The target is the transcription regulator AsnC/Lrp ligand binding domain-containing protein from unclassified Theionarchaea, possibly a single domain of it.

Target sequence: MIKVFVILRTDCPDIYECADKATHVPGVIRSVPLYGEGDIMIEMLVKDLRQLKVRNRLLRVNPLVKNTQTFICMDEVKE

Starting nanobody (VHH), numbered sequentially along the chain: QVQLVESGGGSVQAGGSLRLSCAASGNTKYIKTMGWFRQAPGKEREGVAALNKGDGSTYYADSVKGRFTVSLDNAKNTVYLQMNSLKPEDTALYYCAAISGYTTGYPLLASAYHYWGQGTQVTVSA

Predicted starting complex, target first:
Amino acid sequence: MIKVFVILRTDCPDIYECADKATHVPGVIRSVPLYGEGDIMIEMLVKDLRQLKVRNRLLRVNPLVKNTQTFICMDEVKE
Amino acid sequence: QVQLVESGGGSVQAGGSLRLSCAASGNTKYIKTMGWFRQAPGKEREGVAALNKGDGSTYYADSVKGRFTVSLDNAKNTVYLQMNSLKPEDTALYYCAAISGYTTGYPLLASAYHYWGQGTQVTVSA
Repeated sequence: MIKVFVILRTDCPDIYECADKATHVPGVIRSVPLYGEGDIMIEMLVKDLRQLKVRNRLLRVNPLVKNTQTFICMDEVKE
Repeated sequence: QVQLVESGGGSVQAGGSLRLSCAASGNTKYIKTMGWFRQAPGKEREGVAALNKGDGSTYYADSVKGRFTVSLDNAKNTVYLQMNSLKPEDTALYYCAAISGYTTGYPLLASAYHYWGQGTQVTVSA
């Protein structure tokens, strides 16, 4: 499994509601509302990069999600 | 900071019942999820039951469905685990856990939880 963080930039009027909706995407361990530049940080587990692409697409199904930025954790490289 | 204190553990014969309590204190306003976990000797910690405070949704491990019930008293910031029809394999150290400030898609996954209690022992005799 590969751990990734995805920063969602959103227009959500209720950030907690959007963060809750994001947990419906398979593999989302944490969905964390943020102050500052990112609106929601997603901590997610994926099998491979193909699954990451699919999951990122699912995160963007919500039209209030305007952009995503993905970070792959260095620790998953060990496997 | 959130502090969690479990109580209600003890010894009981198979077929019996126990009710565990977990009182939350400190900065409890942003708690989103509370859950119960257990660890038997020589086994990994496993999720037992969880409750989302926002919508009241509950989640149960297959091994306890129909026997255990999780509930919440918002006024007391206390979550309960009613354990009925107890079996010797339910013997374990039971932990309360909480998520504050975020949510999870996996409410029975221990790594999703930030705050943990000290645990209360449940022993079920044959």

All structures and binding effects described here come from computation rather than measurement.

The mutant G54Y + S100N is predicted to bind worse than the starting nanobody. The swaps place a large aromatic ring in the binder's CDR2 and an amide in its CDR3. Neither sequence settles into a reliable position on the target, so there are no contacts to explain the difference, and the starting design remains the parent sequence.

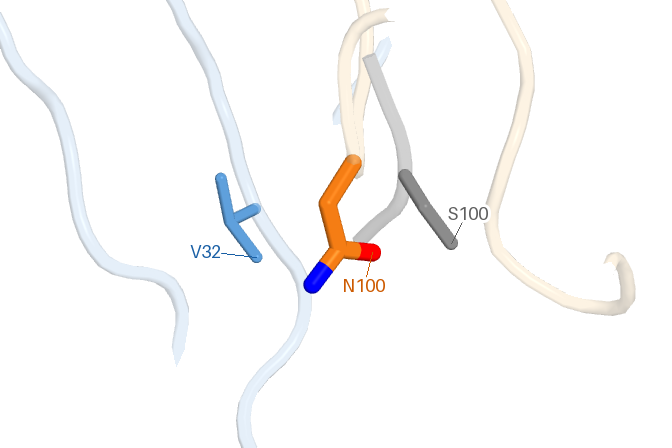
S100N near target V32, with the old binder laid onto the new pose; in the close-ups the old side chain is gray, the new one orange and target residues blue. Here and below, any dashes link polar atoms that lie close in one sampled model; the text counts only contacts that most of the models share.

With G54Y + D55S + S100N, the modelled interaction is weaker than that of the parent sequence. The additional swap removes a negative charge from CDR2, but the placement of the nanobody is still uncertain and cannot be interpreted residue by residue. The mutant is set aside.

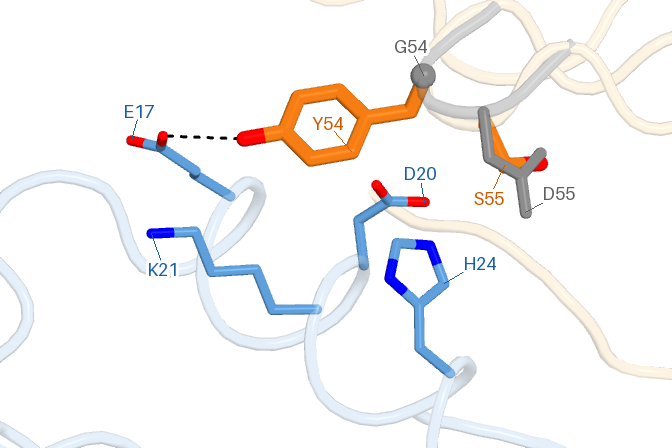
G54Y and D55S near target E17, D20, K21 and H24, with the old binder laid onto the new pose.

G54Y + I99F + T104R is predicted to bind far better, and a well-defined complex appears. In CDR2, Y54 lies against Y16, E17 and D20 of a target helix. In CDR3, F99 rests on the target's strand residue R30, while R104 forms a salt bridge with target D20 and both hydrogen-bonds to and packs against target T23 and H24. Aromatic rings offer broad packing surfaces, and arginine complements an acidic helix, although no single swap can be given the credit. This mutant becomes the parent sequence.

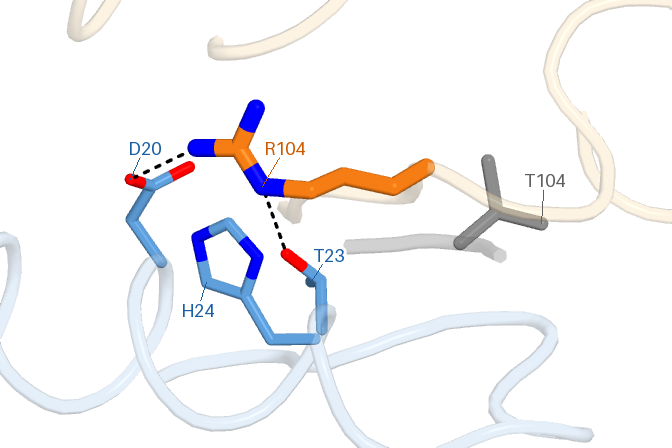
T104R beside target D20, T23 and H24, with the old binder laid onto the new pose.

For D55S + G105N, the modelled interaction gets stronger. The binder's D55 sat close to the like charge of target D20, whereas serine is neutral and only grazes it. In CDR3, G105 made slight contact with target V28, and the asparagine now hydrogen-bonds to the backbone of target T23, V25 and V28, where the helix runs into a loop. Relief of repulsion and the new polar contacts may both contribute, apparently outweighing the loss of R104's salt bridge to D20 and hydrogen bond to T23. Both swaps are carried forward.

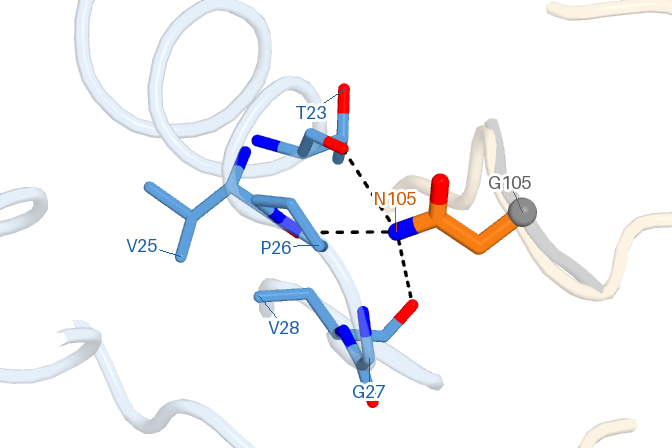
G105N beside target T23, V25, P26, G27 and V28.

N105V + Y106H + L109V is predicted to be very harmful, and the nanobody no longer has a dependable placement. Valine cannot reproduce the side-chain hydrogen bonds of N105. Histidine is smaller and more polar than Y106, which covered target G27, V28, I29 and L45. Because L109 only brushed target I29, the other two swaps are the likelier causes. The parent sequence is retained.

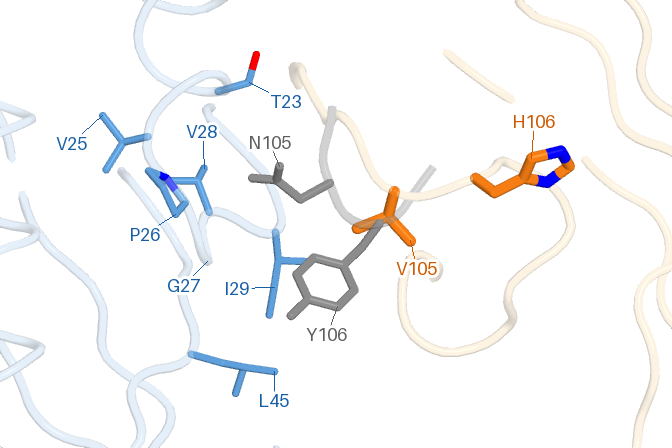
N105V and Y106H at target T23, the V25 to I29 stretch and L45.

The mutant G101N + Y102F + R104I is predicted to bind much worse, again without a well-defined complex. In the parent sequence, G101 passes lightly over target S31, V32 and P33, and Y102 packs against target Y16, A19 and D20 while its backbone hydrogen-bonds to that of target S31. R104 lies along target T23 and H24. A side chain at 101 might crowd the strand, and isoleucine lacks arginine's reach, but these effects cannot be separated.

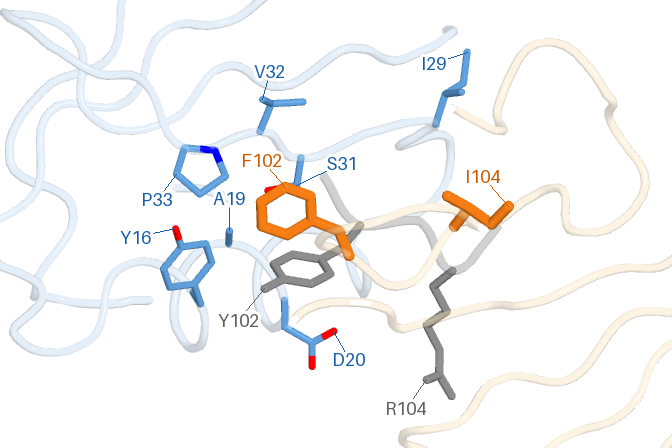
Y102F and R104I, shown with target Y16, A19, D20, I29, S31, V32 and P33.

The CDR2 pair N52H + S55A makes the modelled interaction much weaker. The binder's N52 donated a hydrogen bond to target D20, which histidine scarcely reaches, and alanine gives up serine's light contact with the same residue. Y54 also leaves target Y16, and the binder's A112 leaves target R30. R104 regains its salt bridge to D20 and hydrogen bond to T23, yet these do not compensate. A compact donor at 52 may help to seat CDR2 on the helix.

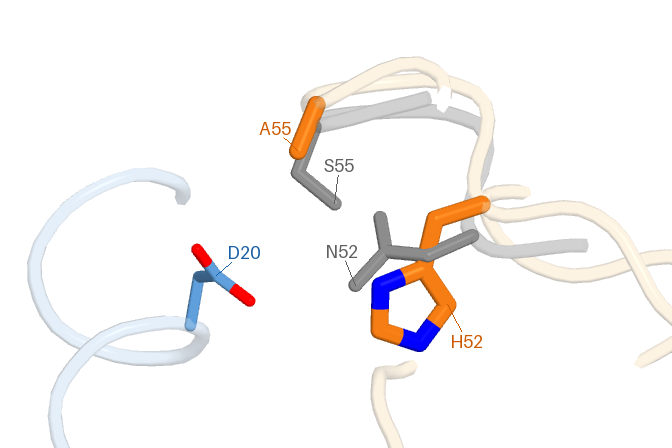
N52H and S55A next to target D20.

Y30I + S55W + L109F is predicted to bind far worse. In CDR1, isoleucine loses the packing of the binder's Y30 against target Y35. Several contacts are gained: W55 packs against and hydrogen-bonds to target D20, F109 meets target I29, H114 meets target R30, and R104 recovers its bonds to D20 and T23. However, N52 loses its hydrogen bond to D20, and Y54 comes away from target Y16 and E17. The bulky tryptophan may displace its CDR2 neighbours, so that added contacts come at the expense of the existing fit.

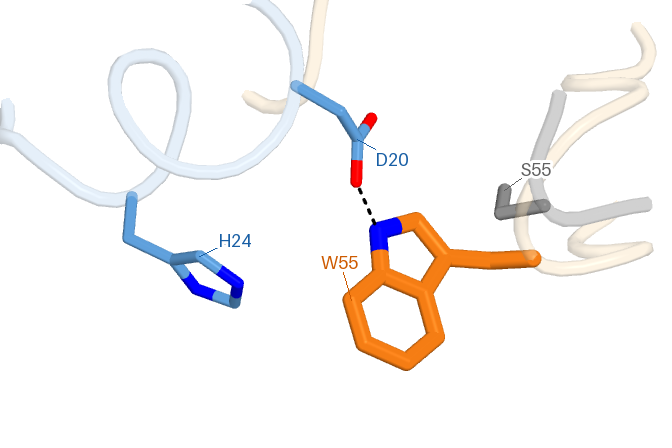
S55W beside target D20 and H24.

Y54T + F99I + T103L is predicted to be harmless, leaving the modelled interaction about the same. Threonine at 54 loses the tyrosine's contact with the target helix, while isoleucine at 99 still packs against target R30. In CDR3, T103 hydrogen-bonded to the backbone of target I29, and leucine trades this for packing on R30. The binder's A112 leaves R30, and R104 again bonds to target D20 and T23. Losses and gains may cancel, but neither aromatic ring is indispensable in this combination. The parent sequence stays as it is.

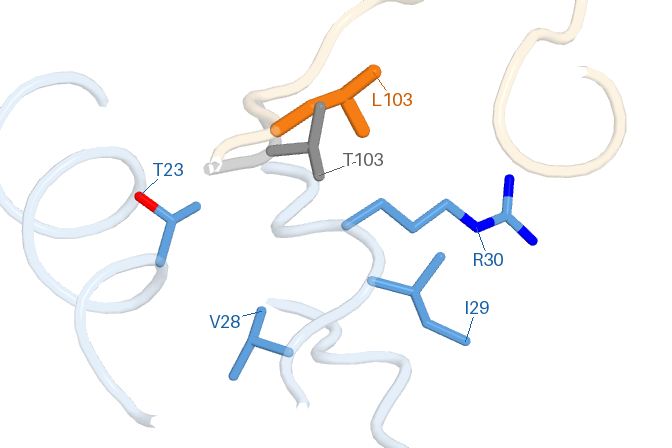
T103L among target T23, V28, I29 and R30.

The combination S100N + N105D + H114Q, all in CDR3, is predicted to be helpful. N100 packs against target V32, where serine only skimmed V32 and P33. D105 exchanges the asparagine's hydrogen bonds for bonding to the backbone of target G27, as suits a carboxylate facing a backbone NH. Q114 gives up histidine's hydrogen bond to target R30, while T103 now also bonds to the backbone of target V28. A better fit along the loop and strand is a plausible explanation. S100N, earlier part of unfavorable mutants, enters the parent sequence with the other two swaps.

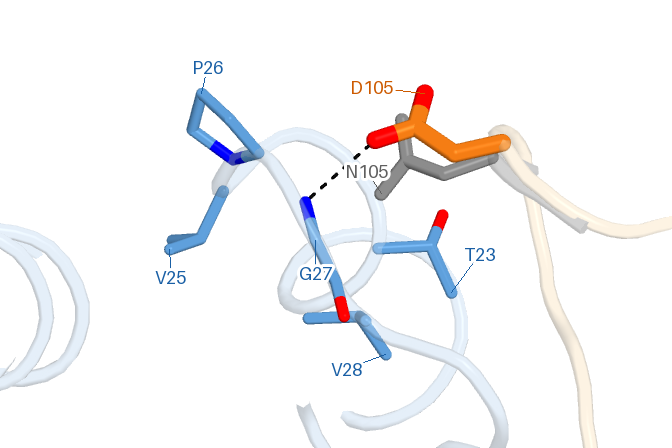
N105D beside target T23, V25, P26, G27 and V28.

With N52F + T103L + D105F, the modelled interaction gets far weaker and the binding position becomes uncertain. Each swap replaces a hydrogen-bonding side chain with a hydrophobic one: N52 engaged target D20, T103 the backbone of target V28 and I29, and D105 the backbone of target G27. Since T103L was tolerated in an earlier combination, suspicion falls more on the phenylalanines, or on removing these polar contacts together.

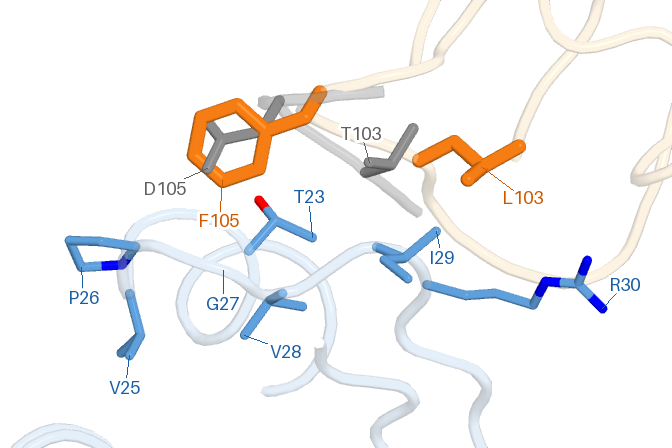
D105F and T103L, shown with target T23 and the V25 to R30 stretch.

K32Y + Y102D is predicted to bind much worse, and no trustworthy complex emerges. The binder's K32, in CDR1, packed against target Y16, as did Y102. Aspartate at 102 removes the ring that also covered target A19 and D20, and would bring a negative charge close to D20. This is a reasonable cause, although the tyrosine at 32 could also interfere.

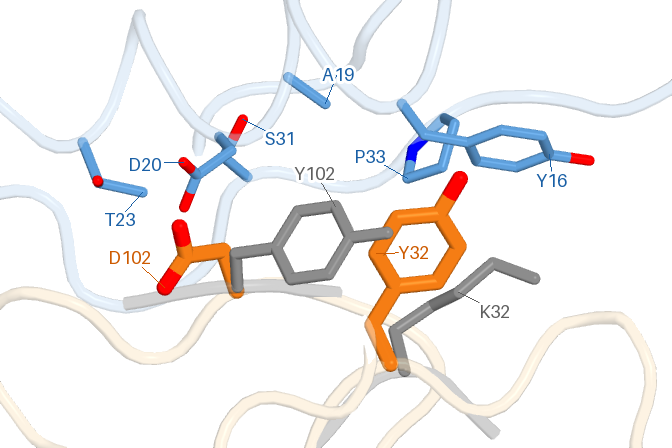
Y102D and K32Y with target Y16, A19, D20, T23, S31 and P33, the mutant laid onto the earlier design's pose.

The mutant Y54F + S55P is predicted to be strongly harmful. Y54 lay on target Y16, E17 and D20, with S55 just reaching D20, but neither replacement keeps a consistent contact. The binder also loses the hydrogen bonds from N52 to target D20, T103 to target V28 and D105 to target G27. Given that an earlier mutant tolerated the loss of Y54, distortion of CDR2 by the rigid proline is the more likely explanation, though it is not tested alone.

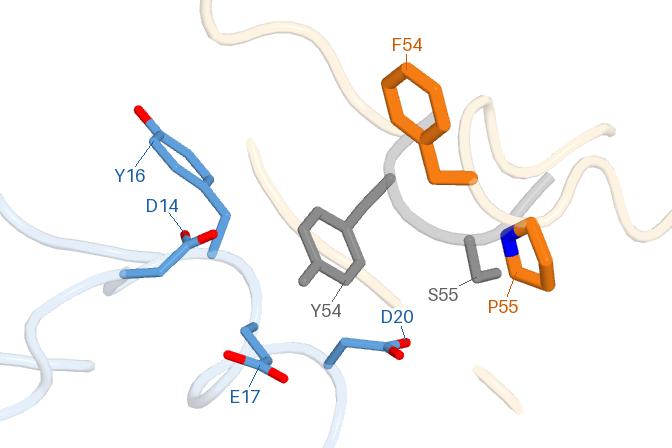
Y54F and S55P near target D14, Y16, E17 and D20.

For Y102W + T103F, the modelled interaction becomes much weaker, with no settled placement. Y102 fitted against the target helix while its backbone paired with target S31, and T103 bonded to the backbone of target V28 and I29. Enlarging both neighbours may overfill the space between helix and strand, and phenylalanine has no hydroxyl to continue the threonine's bonds.

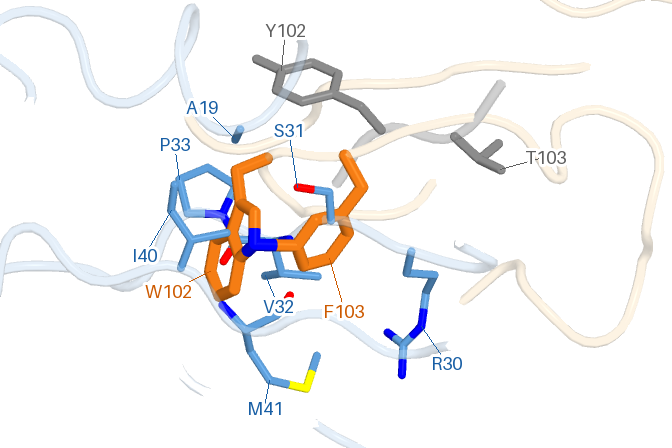
Y102W and T103F with target A19, R30 to P33, I40 and M41, the mutant laid onto the earlier design's pose.

Y106G + A112G is predicted to bind far worse. Glycine at 106 abandons the tyrosine's packing on target G27, V28 and I29, and glycine at 112 retains only a trace of the alanine's contact with target R30. The hydrogen bonds from T103 to target V28 and from D105 to target G27 also disappear. The removed side chains may therefore both cover the target and steady CDR3, which glycines would make more flexible.

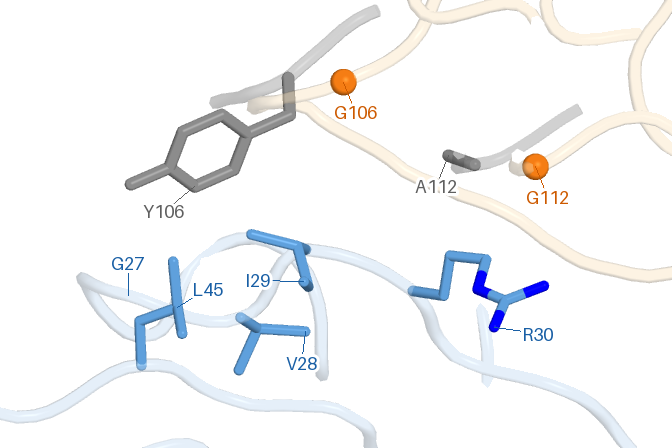
Y106G and A112G beside target G27, V28, I29, R30 and L45.

Introducing Y30E + T103D greatly weakens the modelled interaction and leaves the complex poorly defined. Glutamate replaces the binder ring that packed against target Y35. Aspartate replaces the hydroxyl bonded to the backbone of target V28 and I29, and unlike threonine it cannot normally donate a hydrogen bond to a carbonyl. Either swap could be costly, particularly if its charge is partly buried.

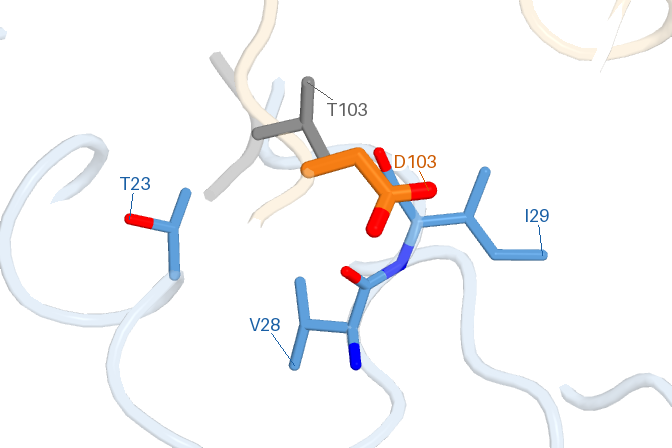
T103D next to target T23, V28 and I29.

S55G + F99S + Y102F is predicted to bind worse. F102 preserves the tyrosine's packing and backbone bond to target S31, and also reaches target P33. In contrast, S99 hardly contacts target R30, which F99 packed against, and G55 loses touch with target D20. The binder's K32 gains contact with P33 and N100 a hydrogen bond to R30, but A112 leaves R30 and T103 loses its bond to target V28. Reduced packing around R30 offers a plausible explanation, as the contacts at 102 are largely intact.

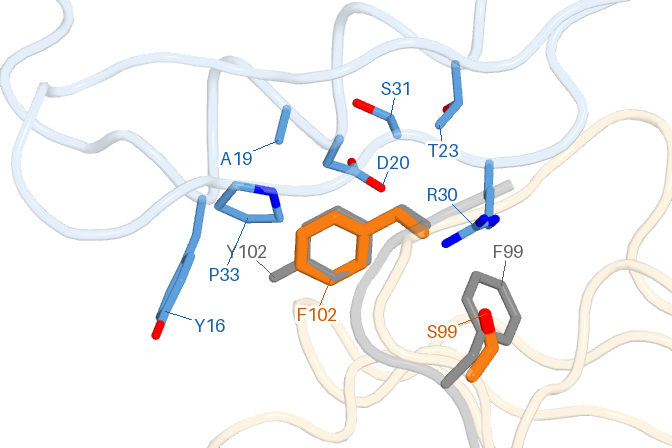
Y102F and F99S, shown with target Y16, A19, D20, T23, R30, S31 and P33.

The pair Y102M + T103N is predicted to be very harmful. Methionine keeps the packing against target Y16, A19 and D20 and the backbone bond to target S31. Asparagine, however, loses the threonine's bonds to the backbone of target V28 and I29, and only skirts target T23, I29 and R30. Unlike the earlier leucine, it supplies no firm packing in exchange. This points toward position 103, although a flexible methionine may also fit less well than a ring.

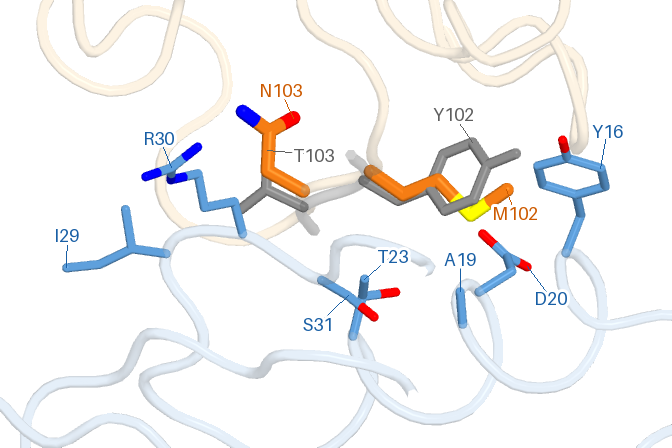
Y102M and T103N with target Y16, A19, D20, T23, I29, R30 and S31.

The best design overall is the parent sequence established by S100N + N105D + H114Q. It differs from the starting nanobody by G54Y + D55S + I99F + S100N + T104R + G105D + H114Q, forms a confidently modelled interface and is predicted to bind far better.

Final sequence: QVQLVESGGGSVQAGGSLRLSCAASGNTKYIKTMGWFRQAPGKEREGVAALNKYSGSTYYADSVKGRFTVSLDNAKNTVYLQMNSLKPEDTALYYCAAFNGYTRDYPLLASAYQYWGQGTQVTVSA

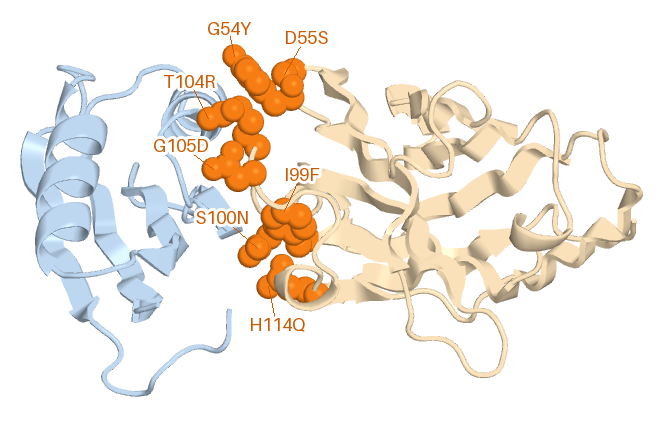
The whole final complex, with the target pale blue, the binder pale orange and side chains that differ from the start as orange spheres.

The predictions favor a binder whose CDR3 spans the target's helix and the adjoining loop and strand, with the caveat that every mutant combines several swaps. At binder position 102 they favor tyrosine, covering target Y16, A19 and D20 while its backbone pairs with S31. They also favor threonine at 103 and aspartate or asparagine at 105 to bond with the target's backbone, and tyrosine at 106 over target G27 to I29. Target R30 suits a hydrophobic partner at 99, phenylalanine or isoleucine, with A112 alongside, and target V32 accommodates N100. R104 packs against target T23 and H24, but its salt bridge to D20 does not track with better predicted binding.

Outside CDR3, the predictions favor N52 as a donor to target D20 and a small neutral serine at 55. The binder's Y30 covers target Y35, and K32 and the more replaceable Y54 meet target Y16. The combinations to avoid are those that place negative charge beside D20, put tryptophan or proline at 55, replace the polar residues at 52 or 105 with hydrophobic ones, enlarge 102 and 103 together, or strip the packing side chains from CDR3.